Researcher: The target is the probable small nuclear ribonucleoprotein F from Neurospora crassa.

Target sequence: MSFVPVNPRPFLQDLVNSFVTIRLKWGETEYVGRLVSIDSYMNIQLSDTKEYINRKFTGALGQVLIRCNNVLYIKKADEAETSGDVKMEE

Starting minibinder: SPPPYNPENYIVVFLFLRKSGPPILQIIPKESLDELRRRMEEVVEELRRKYGLSEEDAEEVRRDFRKVLQ

Computed backbone of the complex, before any changes:
């Protein structure tokens, strides 16, 4: 079985303007925010970004630029991650 | 066979297998994550051969995949 091999940018472009979850390679850190752009070096710009460490909300960061070398994965945010995590703040 | 295409069913993993330039992006169906767990060593070996990975790079890939599978 082979993975999608070469630069699947159209897939990532479909995620622009959606809320996404980005997990970093370190610190058990996740960012949930609206995907603004992905540049040619795969750096990621988010808006309305919330930070979670060990799945606990730790801060609202607004706009965030994430260097590609820190990224483990990107996925579309789950309903629980966008609404459930907000409710955990109560 | 997987359901109709839907971005919600996939994870895009960033693998840093080249000395410079953008990462290699792996689009993995969420339903395939159990298979990745079972076949991790086979997948890592294929990547080692394809990209000529050092032992340290291969260990980093294995660590990354384990984190994806959490």

Modeller: Every structure and outcome here is a computed prediction, with no binding measured.

Researcher: Would mutating the binder's Lys30 to Pro be a step backward?

Modeller: No, in predicted binding it is more like standing still. Lys30, in the first helix, lies near the target's Lys75, while proline makes no lasting contact. Removing that pairing of positive charges brings no net benefit, so the starting design remains the template, the best so far on which each variant builds.

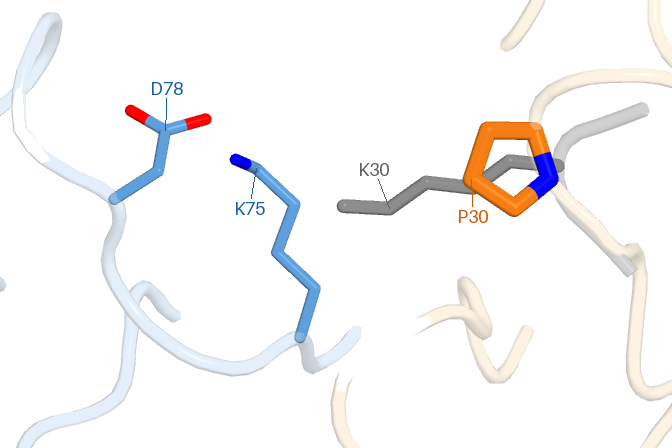
Lys30 to Pro, with the old side chain gray, the new one orange, and target Lys75 and Asp78 blue. These views use one predicted model apiece and draw its polar contacts as dashes; the text follows the consensus of the predictions, so the two can differ.

Researcher: Is the variant with Val12 to Leu, Gln26 to Ile and Lys67 to Tyr a stronger or weaker binder than the template?

Modeller: A far weaker one, as modelled. In the second helix, Lys67 forms a salt bridge with target Glu28 and a hydrogen bond to the backbone of target Lys25. Tyrosine loses both and touches only target Leu72. That may be costly, but the two strand mutations could also contribute.

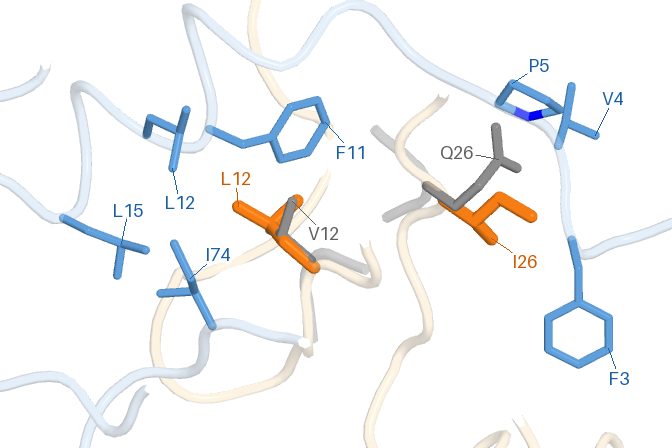
Val12 to Leu and Gln26 to Ile, with target Phe3, Pro5, Phe11, Leu12 and Ile74.

Researcher: Is Pro23 to Leu bad news for binding?

Modeller: Yes, mildly bad news in the prediction. This loop position keeps target Met42 and adds target Cys68, which the binder's Phe16 loses. The contact may simply change hands while the loop gives up proline's rigidity.

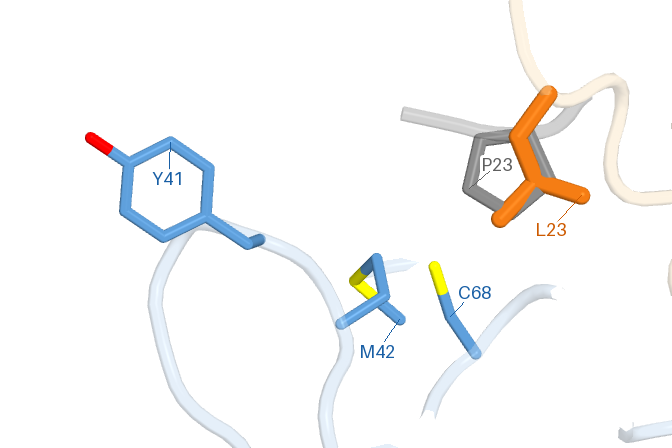
Pro23 to Leu, with target Tyr41, Met42 and Cys68.

Researcher: Can Val12 to Leu, Leu25 to Pro and Gln26 to Leu be regarded as beneficial?

Modeller: Yes, they benefit predicted binding, and this becomes the template. On the first strand, the longer leucine at 12 reaches target Pro8. On the second, Pro25 gives up target Leu12 and Met42 but gains a backbone hydrogen bond with target Val6, while Leu26 stays against target Phe3. Backbone pairing and hydrophobic packing plausibly help, though no mutation can be credited alone.

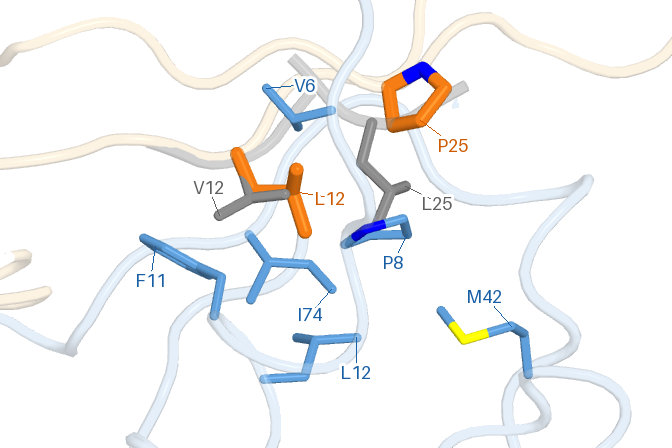
Val12 to Leu and Leu25 to Pro, with target Val6, Pro8, Phe11, Leu12 and Met42.

Researcher: Do Glu35 to Leu, Glu60 to Asp and Gln70 to Tyr give better affinity?

Modeller: No, far poorer affinity is expected. In the template, Glu35 touches target Met1, Glu60 forms a salt bridge with target Lys25, and Gln70 hydrogen-bonds to target Arg23. The variant cannot be placed reliably on the target, so there are no new contacts to explain the loss.

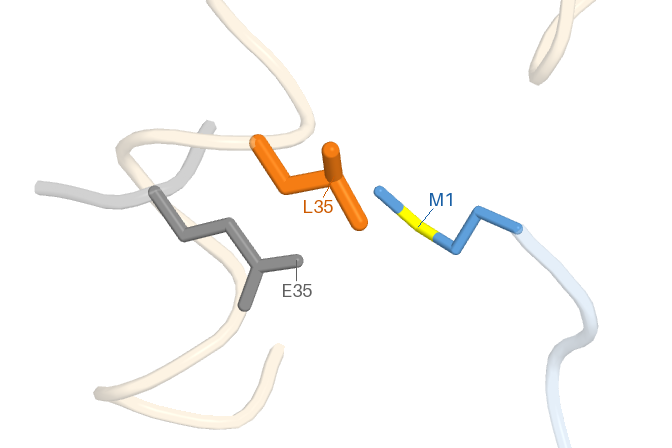
Glu35 to Leu, with target Met1.

Researcher: Is Val43 to Trp worth synthesizing for tighter binding?

Modeller: Probably not; computed binding looks unchanged. From the first helix, tryptophan keeps valine's contact with target Phe3 and adds target Met1. The binder's Leu36 loses that methionine, however, which may cancel any gain.

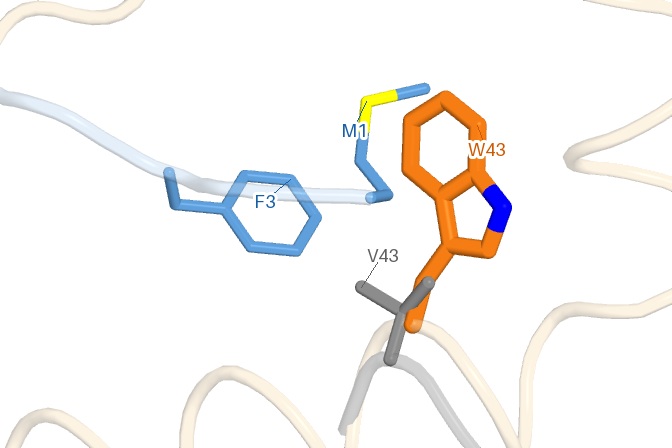
Val43 to Trp, with target Met1 and Phe3.

Researcher: Would Phe16 to Trp, Pro25 to Met and Leu26 to Val set the binder back?

Modeller: No, modelled binding stays about level. In its loop, Trp16 adds hydrogen bonds with target Lys25 and Val71. Met25 keeps the backbone bond to target Val6 but stops packing against it, and Val26 still meets target Phe3. The template stays as it is.

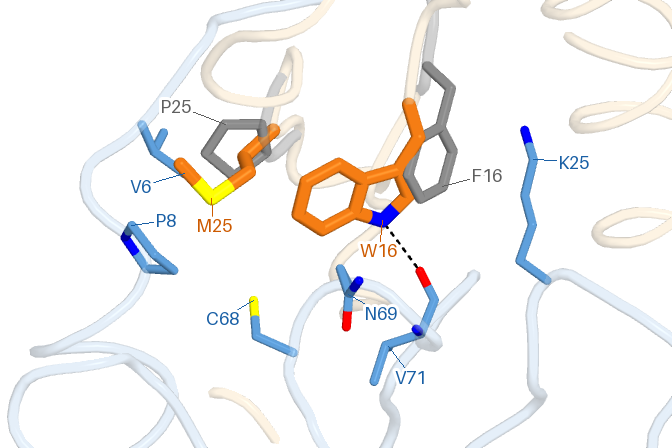
Phe16 to Trp and Pro25 to Met, with target Val6, Pro8, Lys25, Asn69 and Val71.

Researcher: Which describes Ser32 to Ala, a stronger binder or a weaker one?

Modeller: A weaker one, by prediction. Ser32, in the first helix, only grazes target Met1, and alanine has no stable partner. Some packing elsewhere is lost, including Leu36 against target Met1, but the contacts offer no clear explanation.

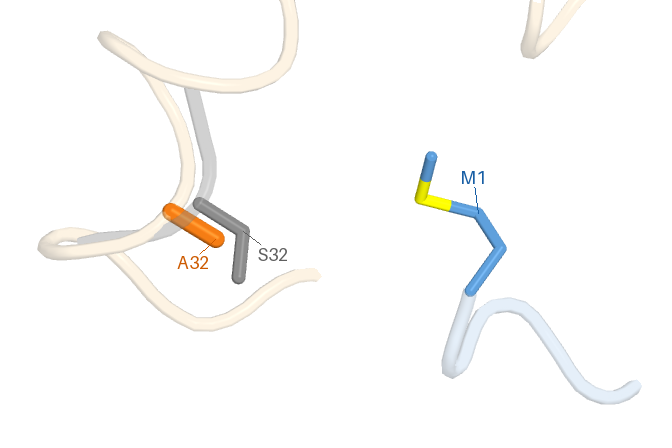
Ser32 to Ala, with target Met1.

Researcher: Does Pro7 to Tyr spell bad news?

Modeller: No, it is slightly good news for predicted binding, and becomes the template. This loop proline rests on target Phe11 and Leu15. Tyrosine instead covers target Pro10, Phe11 and Asp14, and its backbone hydrogen-bonds to that aspartate. The broader contact and added bond may explain the small gain.

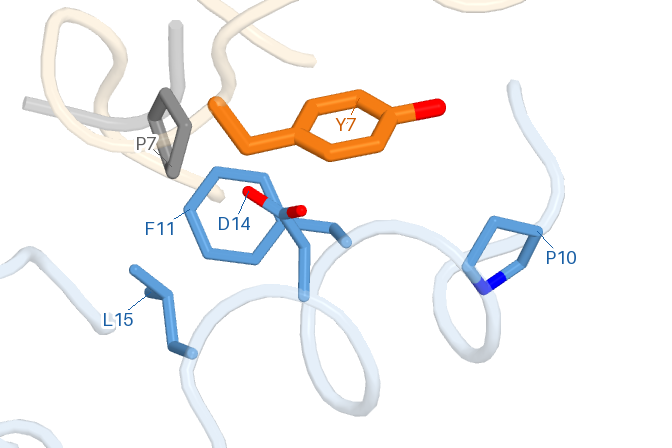
Pro7 to Tyr, with target Pro10, Phe11, Asp14 and Leu15.

Researcher: Are Tyr7 to Met, Ile11 to Trp and Lys67 to Tyr beneficial for engaging the target?

Modeller: No, they are predicted to be severely detrimental. Met7 loses the hydrogen bond to target Asp14, and Trp11 adds bulk against the same target Tyr73 and Lys75. Tyr67 leaves target Arg23 and hydrogen-bonds to target Glu28. Losing a positive charge near that glutamate may hurt, but the effects cannot be separated.

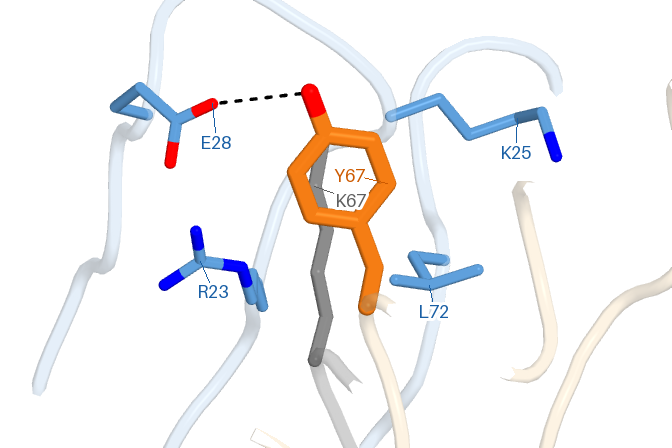
Lys67 to Tyr, with target Arg23, Lys25, Glu28 and Leu72.

Researcher: Do Tyr7 to His, Pro25 to Trp and Ile27 to Met give better affinity than the template has?

Modeller: Yes, better computed affinity, and all three are carried forward. Trp25 keeps the backbone bond to target Val6 and reaches target Met42, while the binder's Phe14 gains target Met42 and Ile74. His7 lacks tyrosine's hydrogen bond, and Met27 keeps isoleucine's partners, target Val6 and Phe11. Fuller hydrophobic packing around Met42 is a plausible reason for the gain.

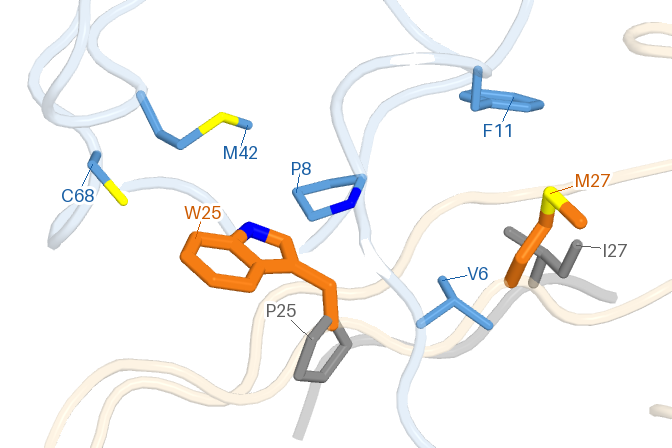
Pro25 to Trp and Ile27 to Met, with target Val6, Pro8, Phe11 and Met42.

Researcher: If I want tighter binding, is His7 to Pro worth making?

Modeller: Probably not; predicted binding is much the same. Proline drops target Asp14 but keeps target Phe11 and Leu15, suggesting that merely touching the aspartate adds little. His7 stays.

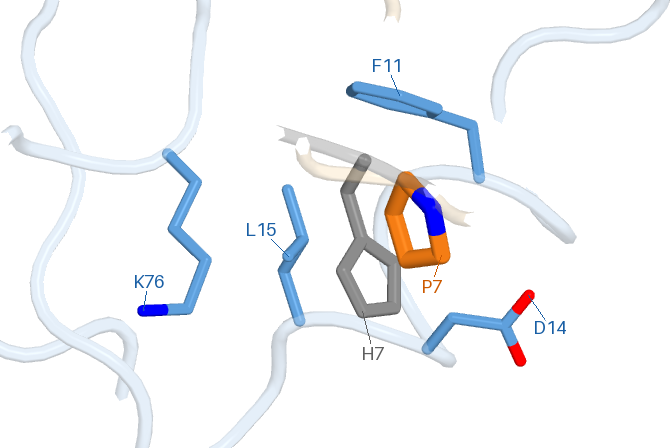
His7 to Pro, with target Phe11, Asp14 and Leu15.

Researcher: Would Phe14 to Val, Trp25 to Phe and Leu36 to Ile be a step backward?

Modeller: Yes, modelled binding worsens sharply. On the first strand, Val14 keeps its backbone bonds but loses target Met42, Cys68 and Ile74. Phe25 also loses Met42, while Ile36 still touches target Phe3. The two smaller side chains probably leave a hydrophobic patch underfilled, though neither mutation is isolated.

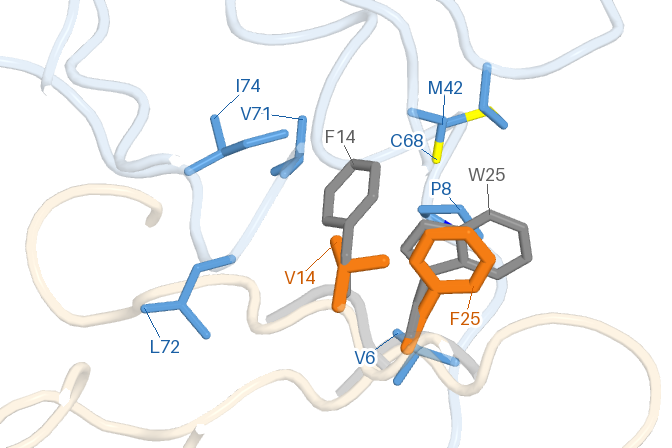
Phe14 to Val and Trp25 to Phe, with target Pro8, Met42, Cys68, Val71 and Ile74.

Researcher: Do His7 to Pro, Met27 to Ile and Val61 to Ile make a stronger binder or a weaker one?

Modeller: A weaker one is expected. Pro7 again loses target Asp14, but that mutation alone is neutral. Ile27 keeps the same partners, and position 61 in the second helix has no consistent target contact either way. The binder's Phe14 loses target Met42 and Ile74, yet it also does so in the neutral variant, so the contacts leave this unexplained.

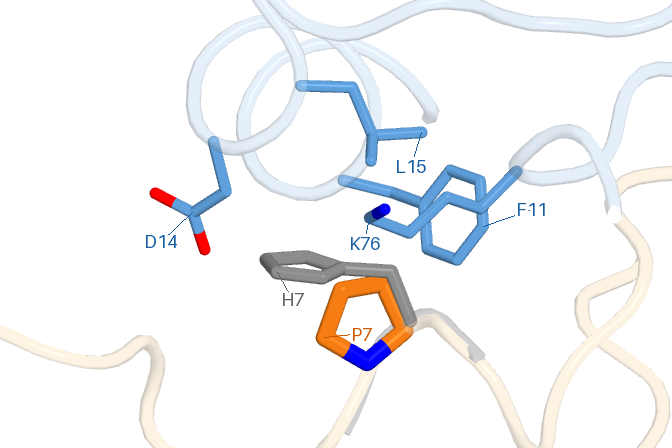
His7 to Pro, with target Phe11, Asp14, Leu15 and Lys76.

Researcher: Are His7 to Pro, Leu12 to Val and Trp25 to Ile bad news?

Modeller: Yes, bad news for predicted binding. Pro7 keeps histidine's partners, but Val12 loses target Pro8 and Leu12, and Ile25 loses both target Met42 and the backbone bond to target Val6. The binder also shifts on the target, perhaps because both strands now carry shorter side chains.

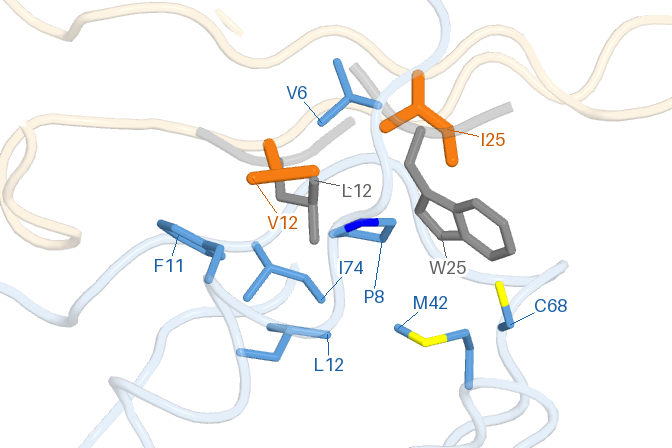
Leu12 to Val and Trp25 to Ile, with target Val6, Pro8, Phe11, Leu12 and Met42.

Researcher: Can Trp25 to Ala be considered beneficial?

Modeller: No, it is detrimental to computed binding. Alanine keeps the backbone bond to target Val6 and the contact with target Pro8, but cannot reach target Met42. The binder's Phe14 also loses target Cys68. This single mutation shows that tryptophan's side chain matters, probably through its own packing and its support of nearby contacts.

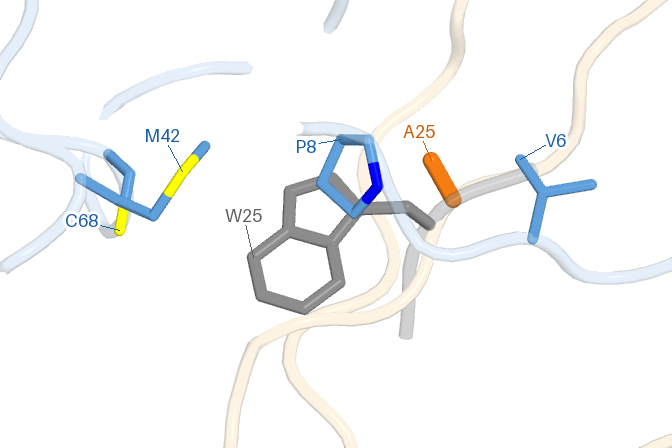
Trp25 to Ala, with target Val6, Pro8, Met42 and Cys68.

Researcher: Which design is best overall?

Modeller: The template carrying His7, Leu12, Trp25, Leu26 and Met27, which is predicted to bind far better than the starting design.

Its sequence is: SPPPYNHENYILVFLFLRKSGPPIWLMIPKESLDELRRRMEEVVEELRRKYGLSEEDAEEVRRDFRKVLQ

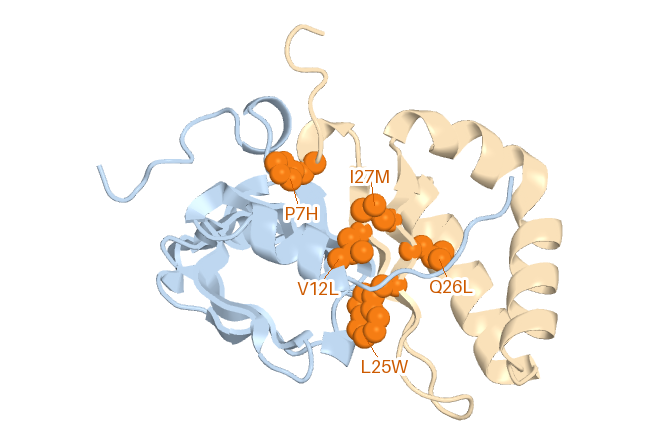
The whole final complex, with the target pale blue, the binder pale orange, and side chains that differ from the start as orange spheres.

Researcher: What does this target want from a binder?

Modeller: The predictions favor two strands that combine backbone pairing with hydrophobic packing. Binder positions 12, 14 and 25 pair with target Ile74, Leu72 and Val6, respectively. Leucine at 12, phenylalanine at 14 and tryptophan at 25 cover the surface around target Pro8, Phe11 and Met42, with the most direct evidence for the tryptophan. Nonpolar residues at 26 and 27 extend that packing to target Phe3, Pro5 and Val6. Position 7 accepts proline, histidine or tyrosine, while the binder's Asp64 and Lys67 supply opposite charges to target Lys25 and Glu28.

The predictions argue against alanine at 25 or 32 and, mildly, leucine at 23. Valine at 14, tyrosine at 67 and the combined mutations at 35, 60 and 70 are also best avoided, although that evidence comes only from variants with several changes. Added bulk that merely takes over another residue's contact brings no predicted gain.